Engineer: What surface does the binder cover? The target is a bacterial protein, the cytotoxic translational repressor of a toxin-antitoxin stability system, and the binder is a 66-residue minibinder.

Target sequence: MLQIVFNEISAAEMSALPKDLQLDLLAEFQFLPEDLDKLDEEKFGILERDGKRLFRYRAKDYRIYFDRREEGITVHRVLHKNTLRDFLFRTKLPLTEDDQLGQQKGFWKLIEEGEQTRRR

Starting binder sequence: SMSPEERRLYAEIEYLVDEVAENFKIYNKALKEGGEDADEIIKGANSLLNSAIELYRKVKKELKEL

This is the structural model for those sequences.
């Protein structure tokens, strides 16, 4: 079973969710395989930039962005899909949400804020 | 109507929901405010989260088997 770790930003984002949704989201994370390459592609995605991998879990209208660390899973952000709209283009190209976000420097800055925030 | 065993299992879920929500308030406060013993509080809150999730999984499994 993988340990789940939060930072100041992602803990605050989790705390703002309805409390029954908090438990449901955490329970889905507990079922993650140790080999993240075996994740269910319907619920999970991978975003990459400059050799950096980021995993996304979709739970209703929320997206949870995390990576695999030695101790387990580090959750960087828990974002409502409406927050992500600022980074998405209106396009008829066959681009997924993950593909569009992965191309946006602003999105990666959001992720990096979670990585760089104070953590104890 | 719901059996006594089902009622017990749903009551455990409600308890776990409340425990996790309260734990996140403690977690968030310690991360935001810091303080002399914040690292210990965060460590305890992480441990409680993992225990609550594990128990929730067991309760859901028992509900499925009814």
């Amino acid at each position: 079973m993988l340990q789940i770790v939060f930072n100041e930003i992602s803990a605050a984002e989790m705390s703002a969710l309805p409390k029954d949704l908090q438990l449901d989201l955490l329970a889905e994370f507990q079922f993650l395989p140790e080999d993240l390459d075996k994740l269910d592609e319907e619920k999970f995605g991978i975003l990459e930039r400059d050799g950096k991998r980021l995993f996304r879990y979709r739970a209703k209208d929320y997206r949870i962005y995390f990576d695999r660390r030695e101790e387990g899973i580090t959750v960087h952000r828990v974002l409502h899909k409406n927050t992500l709209r600022d980074f998405l283009f209106r396009t008829k190209l066959p681009l997924t949400e993950d593909d569009q976000l992965g191309q946006q420097k602003g999105f990666w800055k959001l992720i990096e804020e979670g990585e760089q925030t104070r953590r104890r | 109507s719901m059996s006594p065993e089902e009622r017990r299992l749903y009551a455990e879920i409600e308890y776990l929901v409340d425990e996790v929500a309260e734990n996140f308030k403690i977690y968030n406060k310690a991360l935001k405010e810091g303080g002399e013993d914040a690292d210990e509080i965060i460590k305890g809150a992480n441990s409680l989260l993992n225990s609550a999730i594990e128990l929730y999984r067991k309760v859901k499994k028992e509900l499925k088997e009814l």

Analyst: The binder's two helices cover a helical patch near the target's N-terminus, along with neighbouring loops and the C-terminal tail. The surface mixes nonpolar and charged side chains. Every structure and binding outcome here is a prediction, with no measurement behind it. Each design is compared with the parent sequence, meaning the best one so far.

Engineer: How does F24A, in the first helix, fare?

Analyst: It comes out behind in the prediction. Neither it nor the starting binder has a reliable placement on the target, so contacts cannot explain why. Alanine removes a large aromatic ring, which plausibly leaves less nonpolar surface to bury.

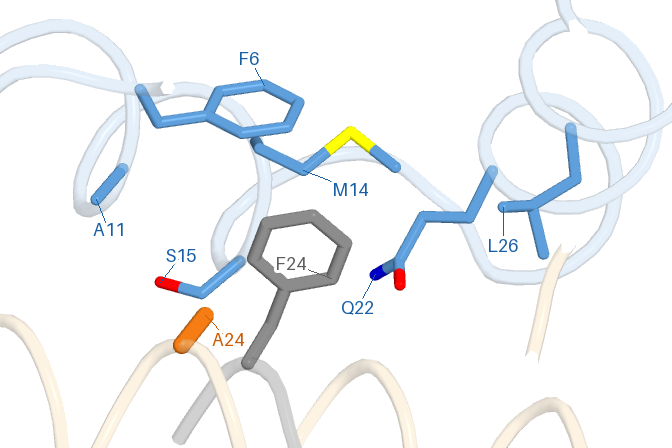
Binder swap F24A, old side chain in gray and new in orange, with target residues including Phe6, Met14 and Leu26 in blue. These views use one predicted model apiece and draw its polar contacts as dashes; the text follows the consensus of the predictions, so the two can differ.

Engineer: What about L16H/K25R/R57Q?

Analyst: That design also comes out behind. It changes two positions in the first helix and one in the second, and with no trustworthy pose before or after, no single swap can be blamed.

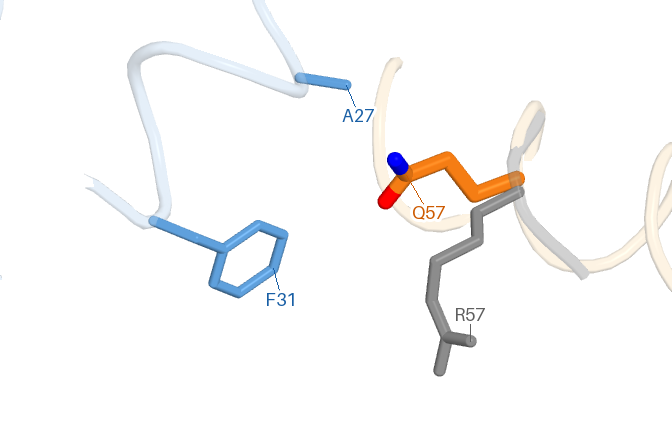
R57Q with target Ala27 and Phe31, the old binder laid onto the new pose.

Engineer: And N28R, in the first helix?

Analyst: The prediction puts it ahead, and it becomes the parent sequence. The binder now has a credible pose, with its Arg28 resting against target Ala12. Arginine is longer than asparagine and may reach surface that the shorter side chain cannot.

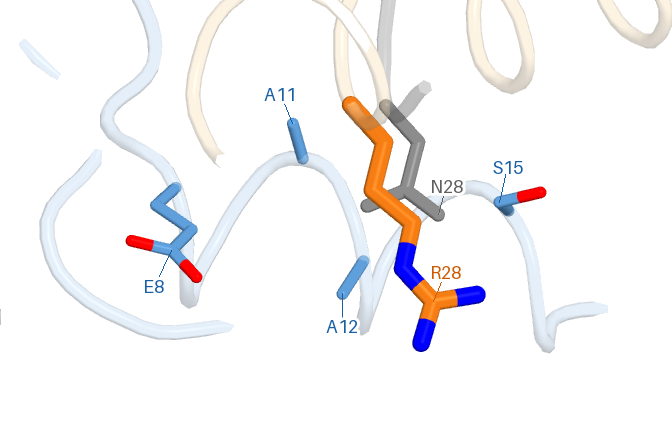
N28R with target Glu8, Ala11, Ala12 and Ser15.

Engineer: What does Y27W do next door?

Analyst: It comes out behind. Binder Tyr27 lies against target Phe6 and hydrogen-bonds to its backbone, whereas the tryptophan design has no dependable pose. The larger ring may fit poorly among these neighbours.

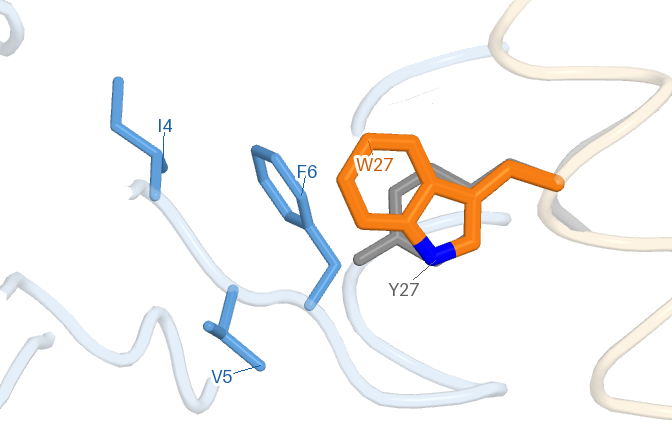
Y27W with target Ile4, Val5 and Phe6.

Engineer: How about I42W, in the second helix?

Analyst: This one falls far behind in the prediction. Binder Ile42 only grazes target Arg120, and with tryptophan the placement becomes uncertain. A light contact need not mean there is room for a bulky ring.

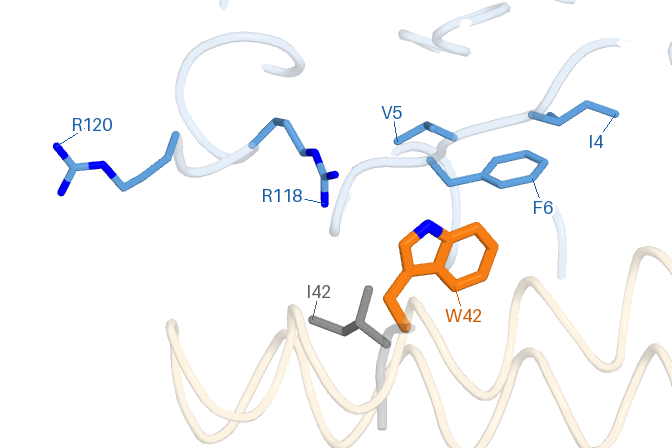
I42W with target Ile4, Val5, Phe6, Arg118 and Arg120.

Engineer: What happens with Y27I?

Analyst: It comes out about level, and the parent sequence keeps tyrosine. Binder Ile27 only brushes target Phe6 and Ala11. The backbone hydrogen bond goes, as does one from binder Asn50 to target Gln3. New packing of binder Val20 on target Leu26 and binder Phe24 on target Gln22 may compensate.

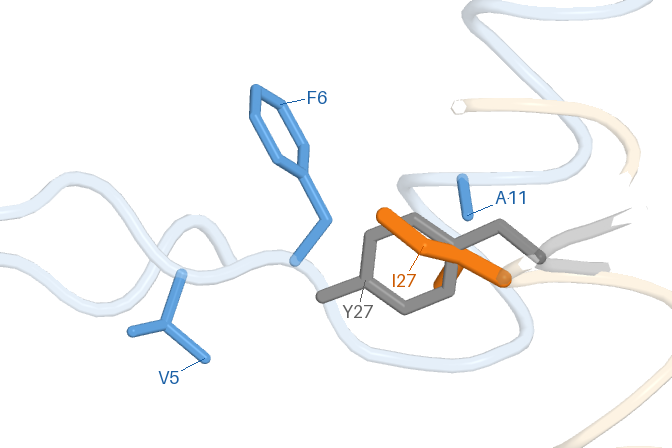
Y27I with target Val5, Phe6 and Ala11.

Engineer: And F24E/Y27D/E54R together?

Analyst: They come out far behind, with no reliable pose. In the parent sequence, binder Phe24 sits against target Phe6, Met14, Ser15 and Leu26, binder Tyr27 against target Phe6, and binder Glu54 against target Met1. Burying carboxylates on that largely nonpolar patch is probably costly, though the swaps are not separated.

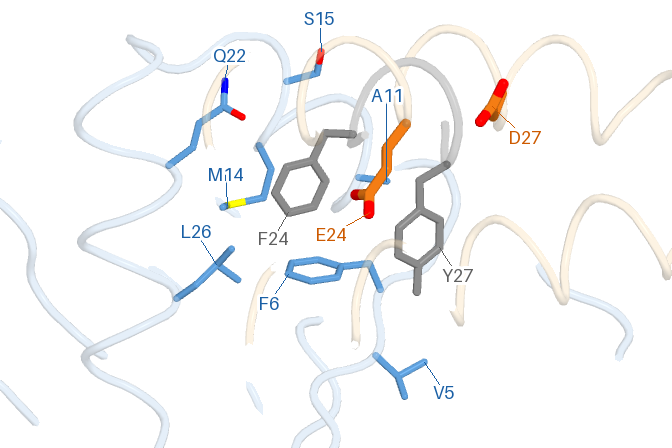
F24E/Y27D laid onto the earlier design's pose, with target residues including Phe6, Met14 and Leu26.

Engineer: Where does L16N land?

Analyst: Far behind in the prediction. Binder Leu16, in the first helix, has only a glancing contact with target Leu23, yet the asparagine design loses its defined pose. That contact hardly explains so large a drop. Leucine may help hold the binder's own helices together.

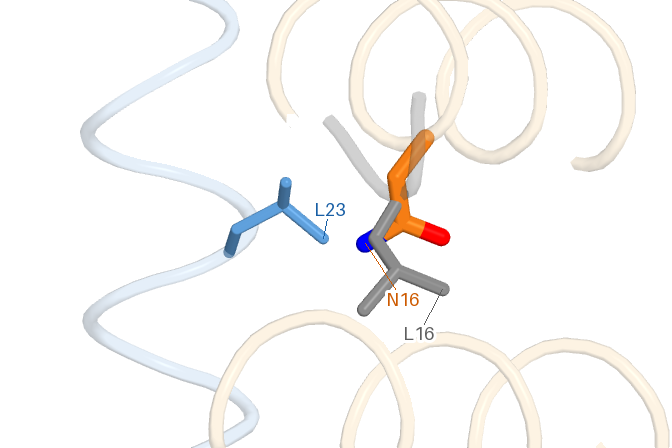
L16N with target Leu23.

Engineer: What about L31V/N46G/I53R?

Analyst: That design comes out far behind too, and cannot be placed with confidence. In the parent sequence, binder Leu31 meets target Asn7 and Glu8, binder Asn46 skims target Gln3 to Val5, and binder Ile53 rests on target Leu26. Shorter reach, a helix-loosening glycine or a charge against leucine could each contribute.

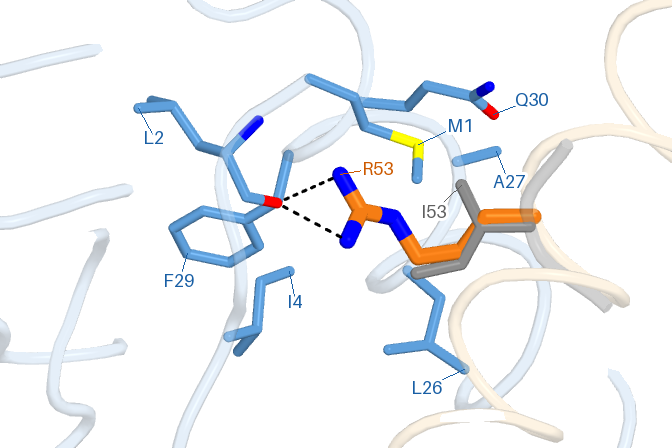
I53R with target residues including Leu26, Ala27, Phe29 and Gln30.

Engineer: How does R57K do, in the second helix?

Analyst: It comes out ahead and joins the parent sequence. Binder Arg57 lies against target Gln30 and hydrogen-bonds to its backbone, while lysine settles on target Ala27 instead. The charge is unchanged, so the slimmer side chain may simply fit better, even without the bond.

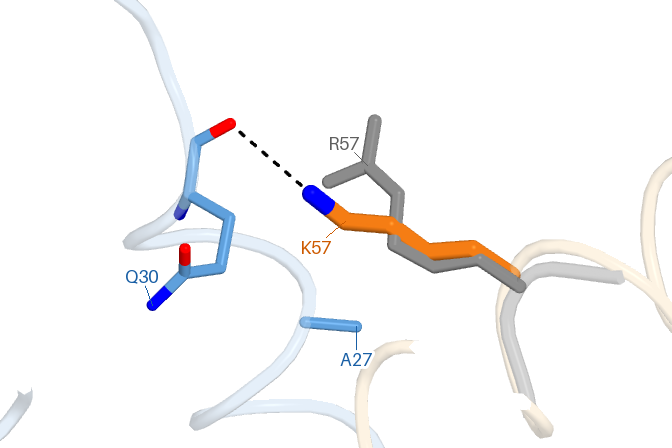
R57K with target Ala27 and Gln30.

Engineer: And N46Q, in the same helix?

Analyst: The prediction places it ahead, so it is carried forward too. Both side chains lean on target Gln3, so the contacts do not explain the gain. Glutamine keeps the amide, reaches farther and generally suits a helix better, which may help.

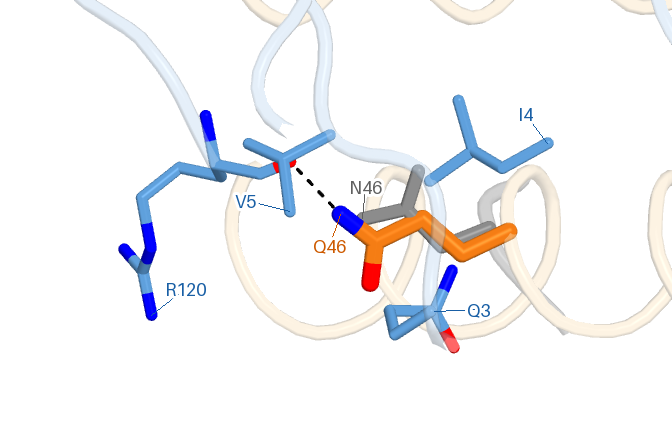
N46Q with target Gln3, Ile4, Val5 and Arg120.

Engineer: What does Y27W do in this parent sequence?

Analyst: It comes out far behind. Binder Trp27 still meets target Phe6, but without tyrosine's hydrogen bond to the backbone. Binder Phe24, Arg28 and Leu49 also lose their packing on target Ser15, Ala11 and Phe6, respectively. Since Y27I drops the same bond and stays level, disturbed packing is the likelier cause.

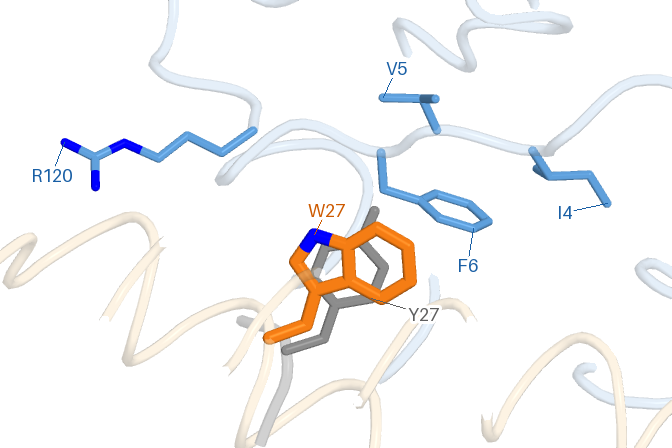
Y27W with target Ile4, Val5, Phe6 and Arg120.

Engineer: How about Y56M, in the second helix?

Analyst: The design ends up far behind in the prediction. Binder Tyr56 covers target Leu23 and Ala27 and hydrogen-bonds to target Asp24. Methionine keeps only the Leu23 contact, suggesting that this spot suits a broad ring with a polar tip.

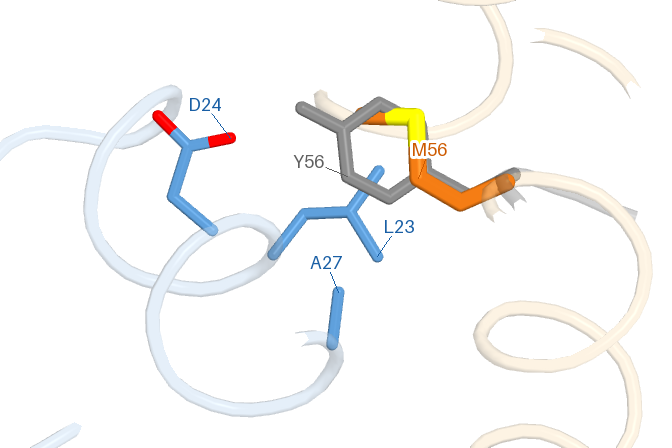
Y56M with target Leu23, Asp24 and Ala27.

Engineer: And A21L/A30S/E33R, all in the first helix?

Analyst: Together they come out far behind, leaving the pose uncertain. Binder Ala21 sits against target Lys19, while binder Ala30 and Glu33 just reach target Arg118. Leucine might crowd the lysine, and the new arginine might repel the target's tail, but neither effect is isolated.

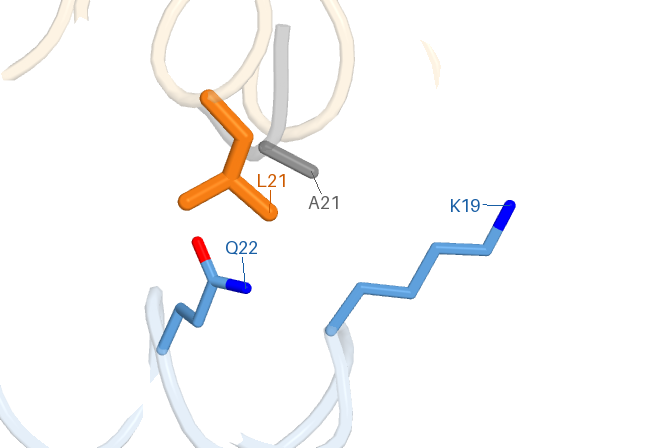
A21L laid onto the earlier design's pose, with target Lys19 and Gln22.

Engineer: What comes of D39E?

Analyst: The prediction is essentially a tie, and aspartate stays. Neither side chain keeps a lasting contact with the target from this second-helix position, which fits a swap that preserves charge having little effect.

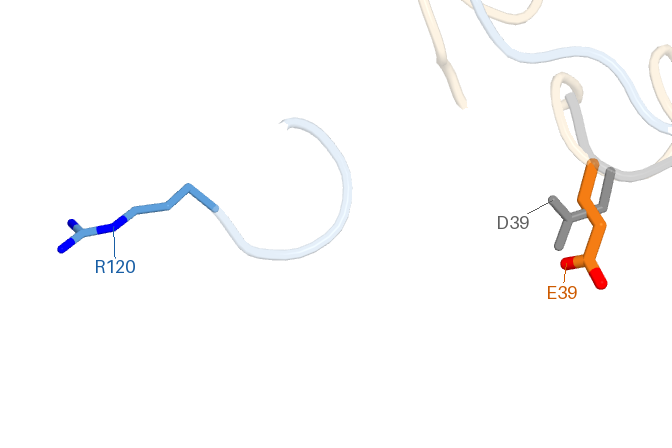
D39E with target Arg120.

Engineer: How does L16F compare?

Analyst: It comes out far behind. Phenylalanine grazes target Leu23 just as leucine does, while binder Asn50 loses its packing on target Met1. With both asparagine and phenylalanine trailing, binder position 16 seems to need leucine's shape as well as its nonpolar character.

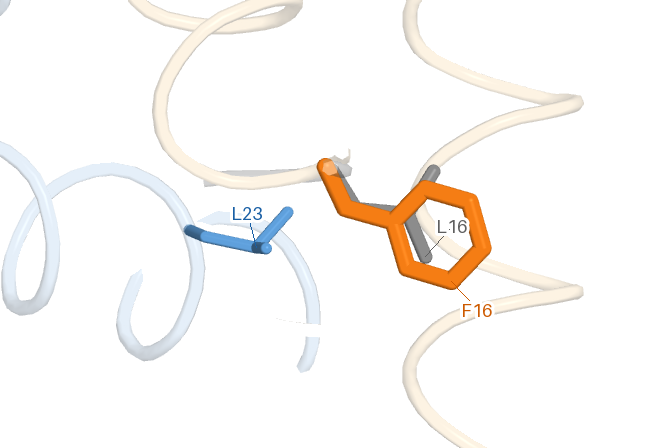
L16F with target Leu23.

Engineer: What about Y27W/K32H/L49I?

Analyst: That design comes out far ahead in the prediction and becomes the parent sequence. Binder Trp27 stays against target Phe6, adds packing on target Arg120, and hydrogen-bonds to the backbone of Arg120 instead of Phe6. Where binder Lys32 merely rests on target Glu8, His32 hydrogen-bonds to it and makes a backbone hydrogen bond with target Arg118. Binder Leu49 lies on target Phe6, whereas Ile49 only brushes target Leu26.

Elsewhere, binder Val20 gains packing on target Leu23, and binder Ile53 on target Ala27. Binder Phe24 leaves target Leu26, and binder Asn50 loses target Met1 and Gln3. Since Y27W alone trails in both earlier settings, its effect appears to depend on its partners. Perhaps Ile49 makes room for the ring while His32 helps secure the target's tail, but no single swap can take the credit.

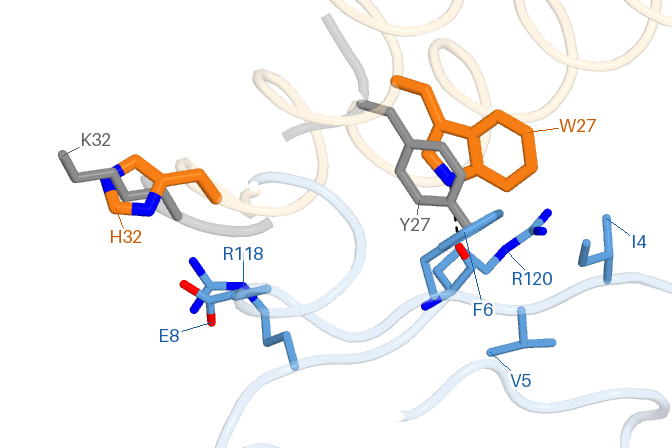
Y27W/K32H with target residues including Phe6, Glu8, Arg118 and Arg120.

Engineer: And D18A, in the first helix?

Analyst: It comes out far behind. Binder Asp18 forms a salt bridge with target Lys19, and the alanine design has no reliable pose. Alanine generally favors helices, so the missing charge pair is the more plausible cause.

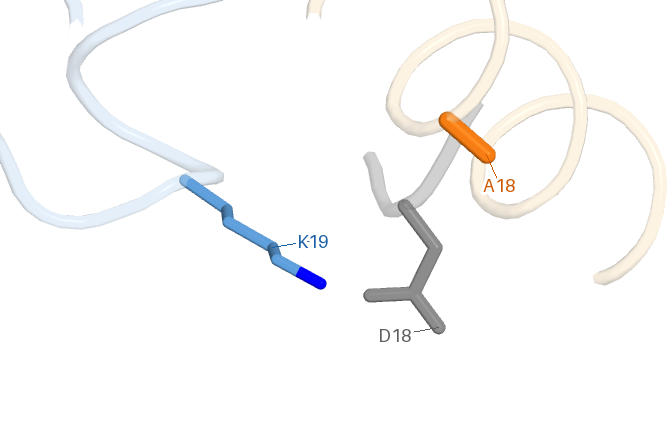
D18A with target Lys19.

Engineer: Which design is best overall?

Analyst: The one carrying Y27W/N28R/K32H/N46Q/L49I/R57K. It comes out far ahead of the starting binder, with a confidently predicted interface.

Its sequence: SMSPEERRLYAEIEYLVDEVAENFKIWRKALHEGGEDADEIIKGAQSLINSAIELYKKVKKELKEL

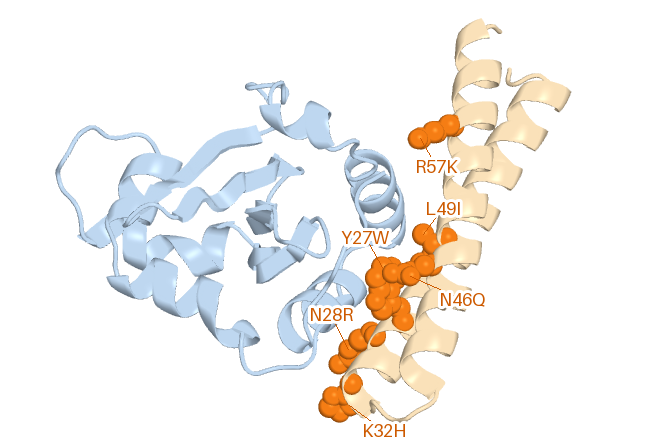
The whole final complex, with the target pale blue, the binder pale orange and side chains that differ from the start as orange spheres.

Engineer: So what does this target want from a binder?

Analyst: The predictions favor a nonpolar centre on the first helix: binder Phe24 against target Phe6, Ala11, Met14 and Ser15, with a long Arg28 over target Ala11 and Ala12. Binder Trp27, Leu31 and His32 engage the target's Phe6 to Glu8 stretch and its arginine tail, where binder Asp39, Ile42 and Gln46 also meet target Arg120. At the other end, they favor an acidic binder Asp18 opposite target Lys19. On the second helix, they favor nonpolar Ile53 on target Leu26 and Ala27, Tyr56 spanning target Leu23 and Asp24, and lysine over arginine at binder position 57.

They disfavor removing the rings at binder positions 24 and 56, neutralizing Asp18, putting tryptophan at 42, or exchanging Leu16 for a polar or aromatic residue, however light its target contact. Tryptophan at binder position 27 is favored only alongside K32H/L49I, so a swap that trails alone can still belong in a combination that comes out ahead.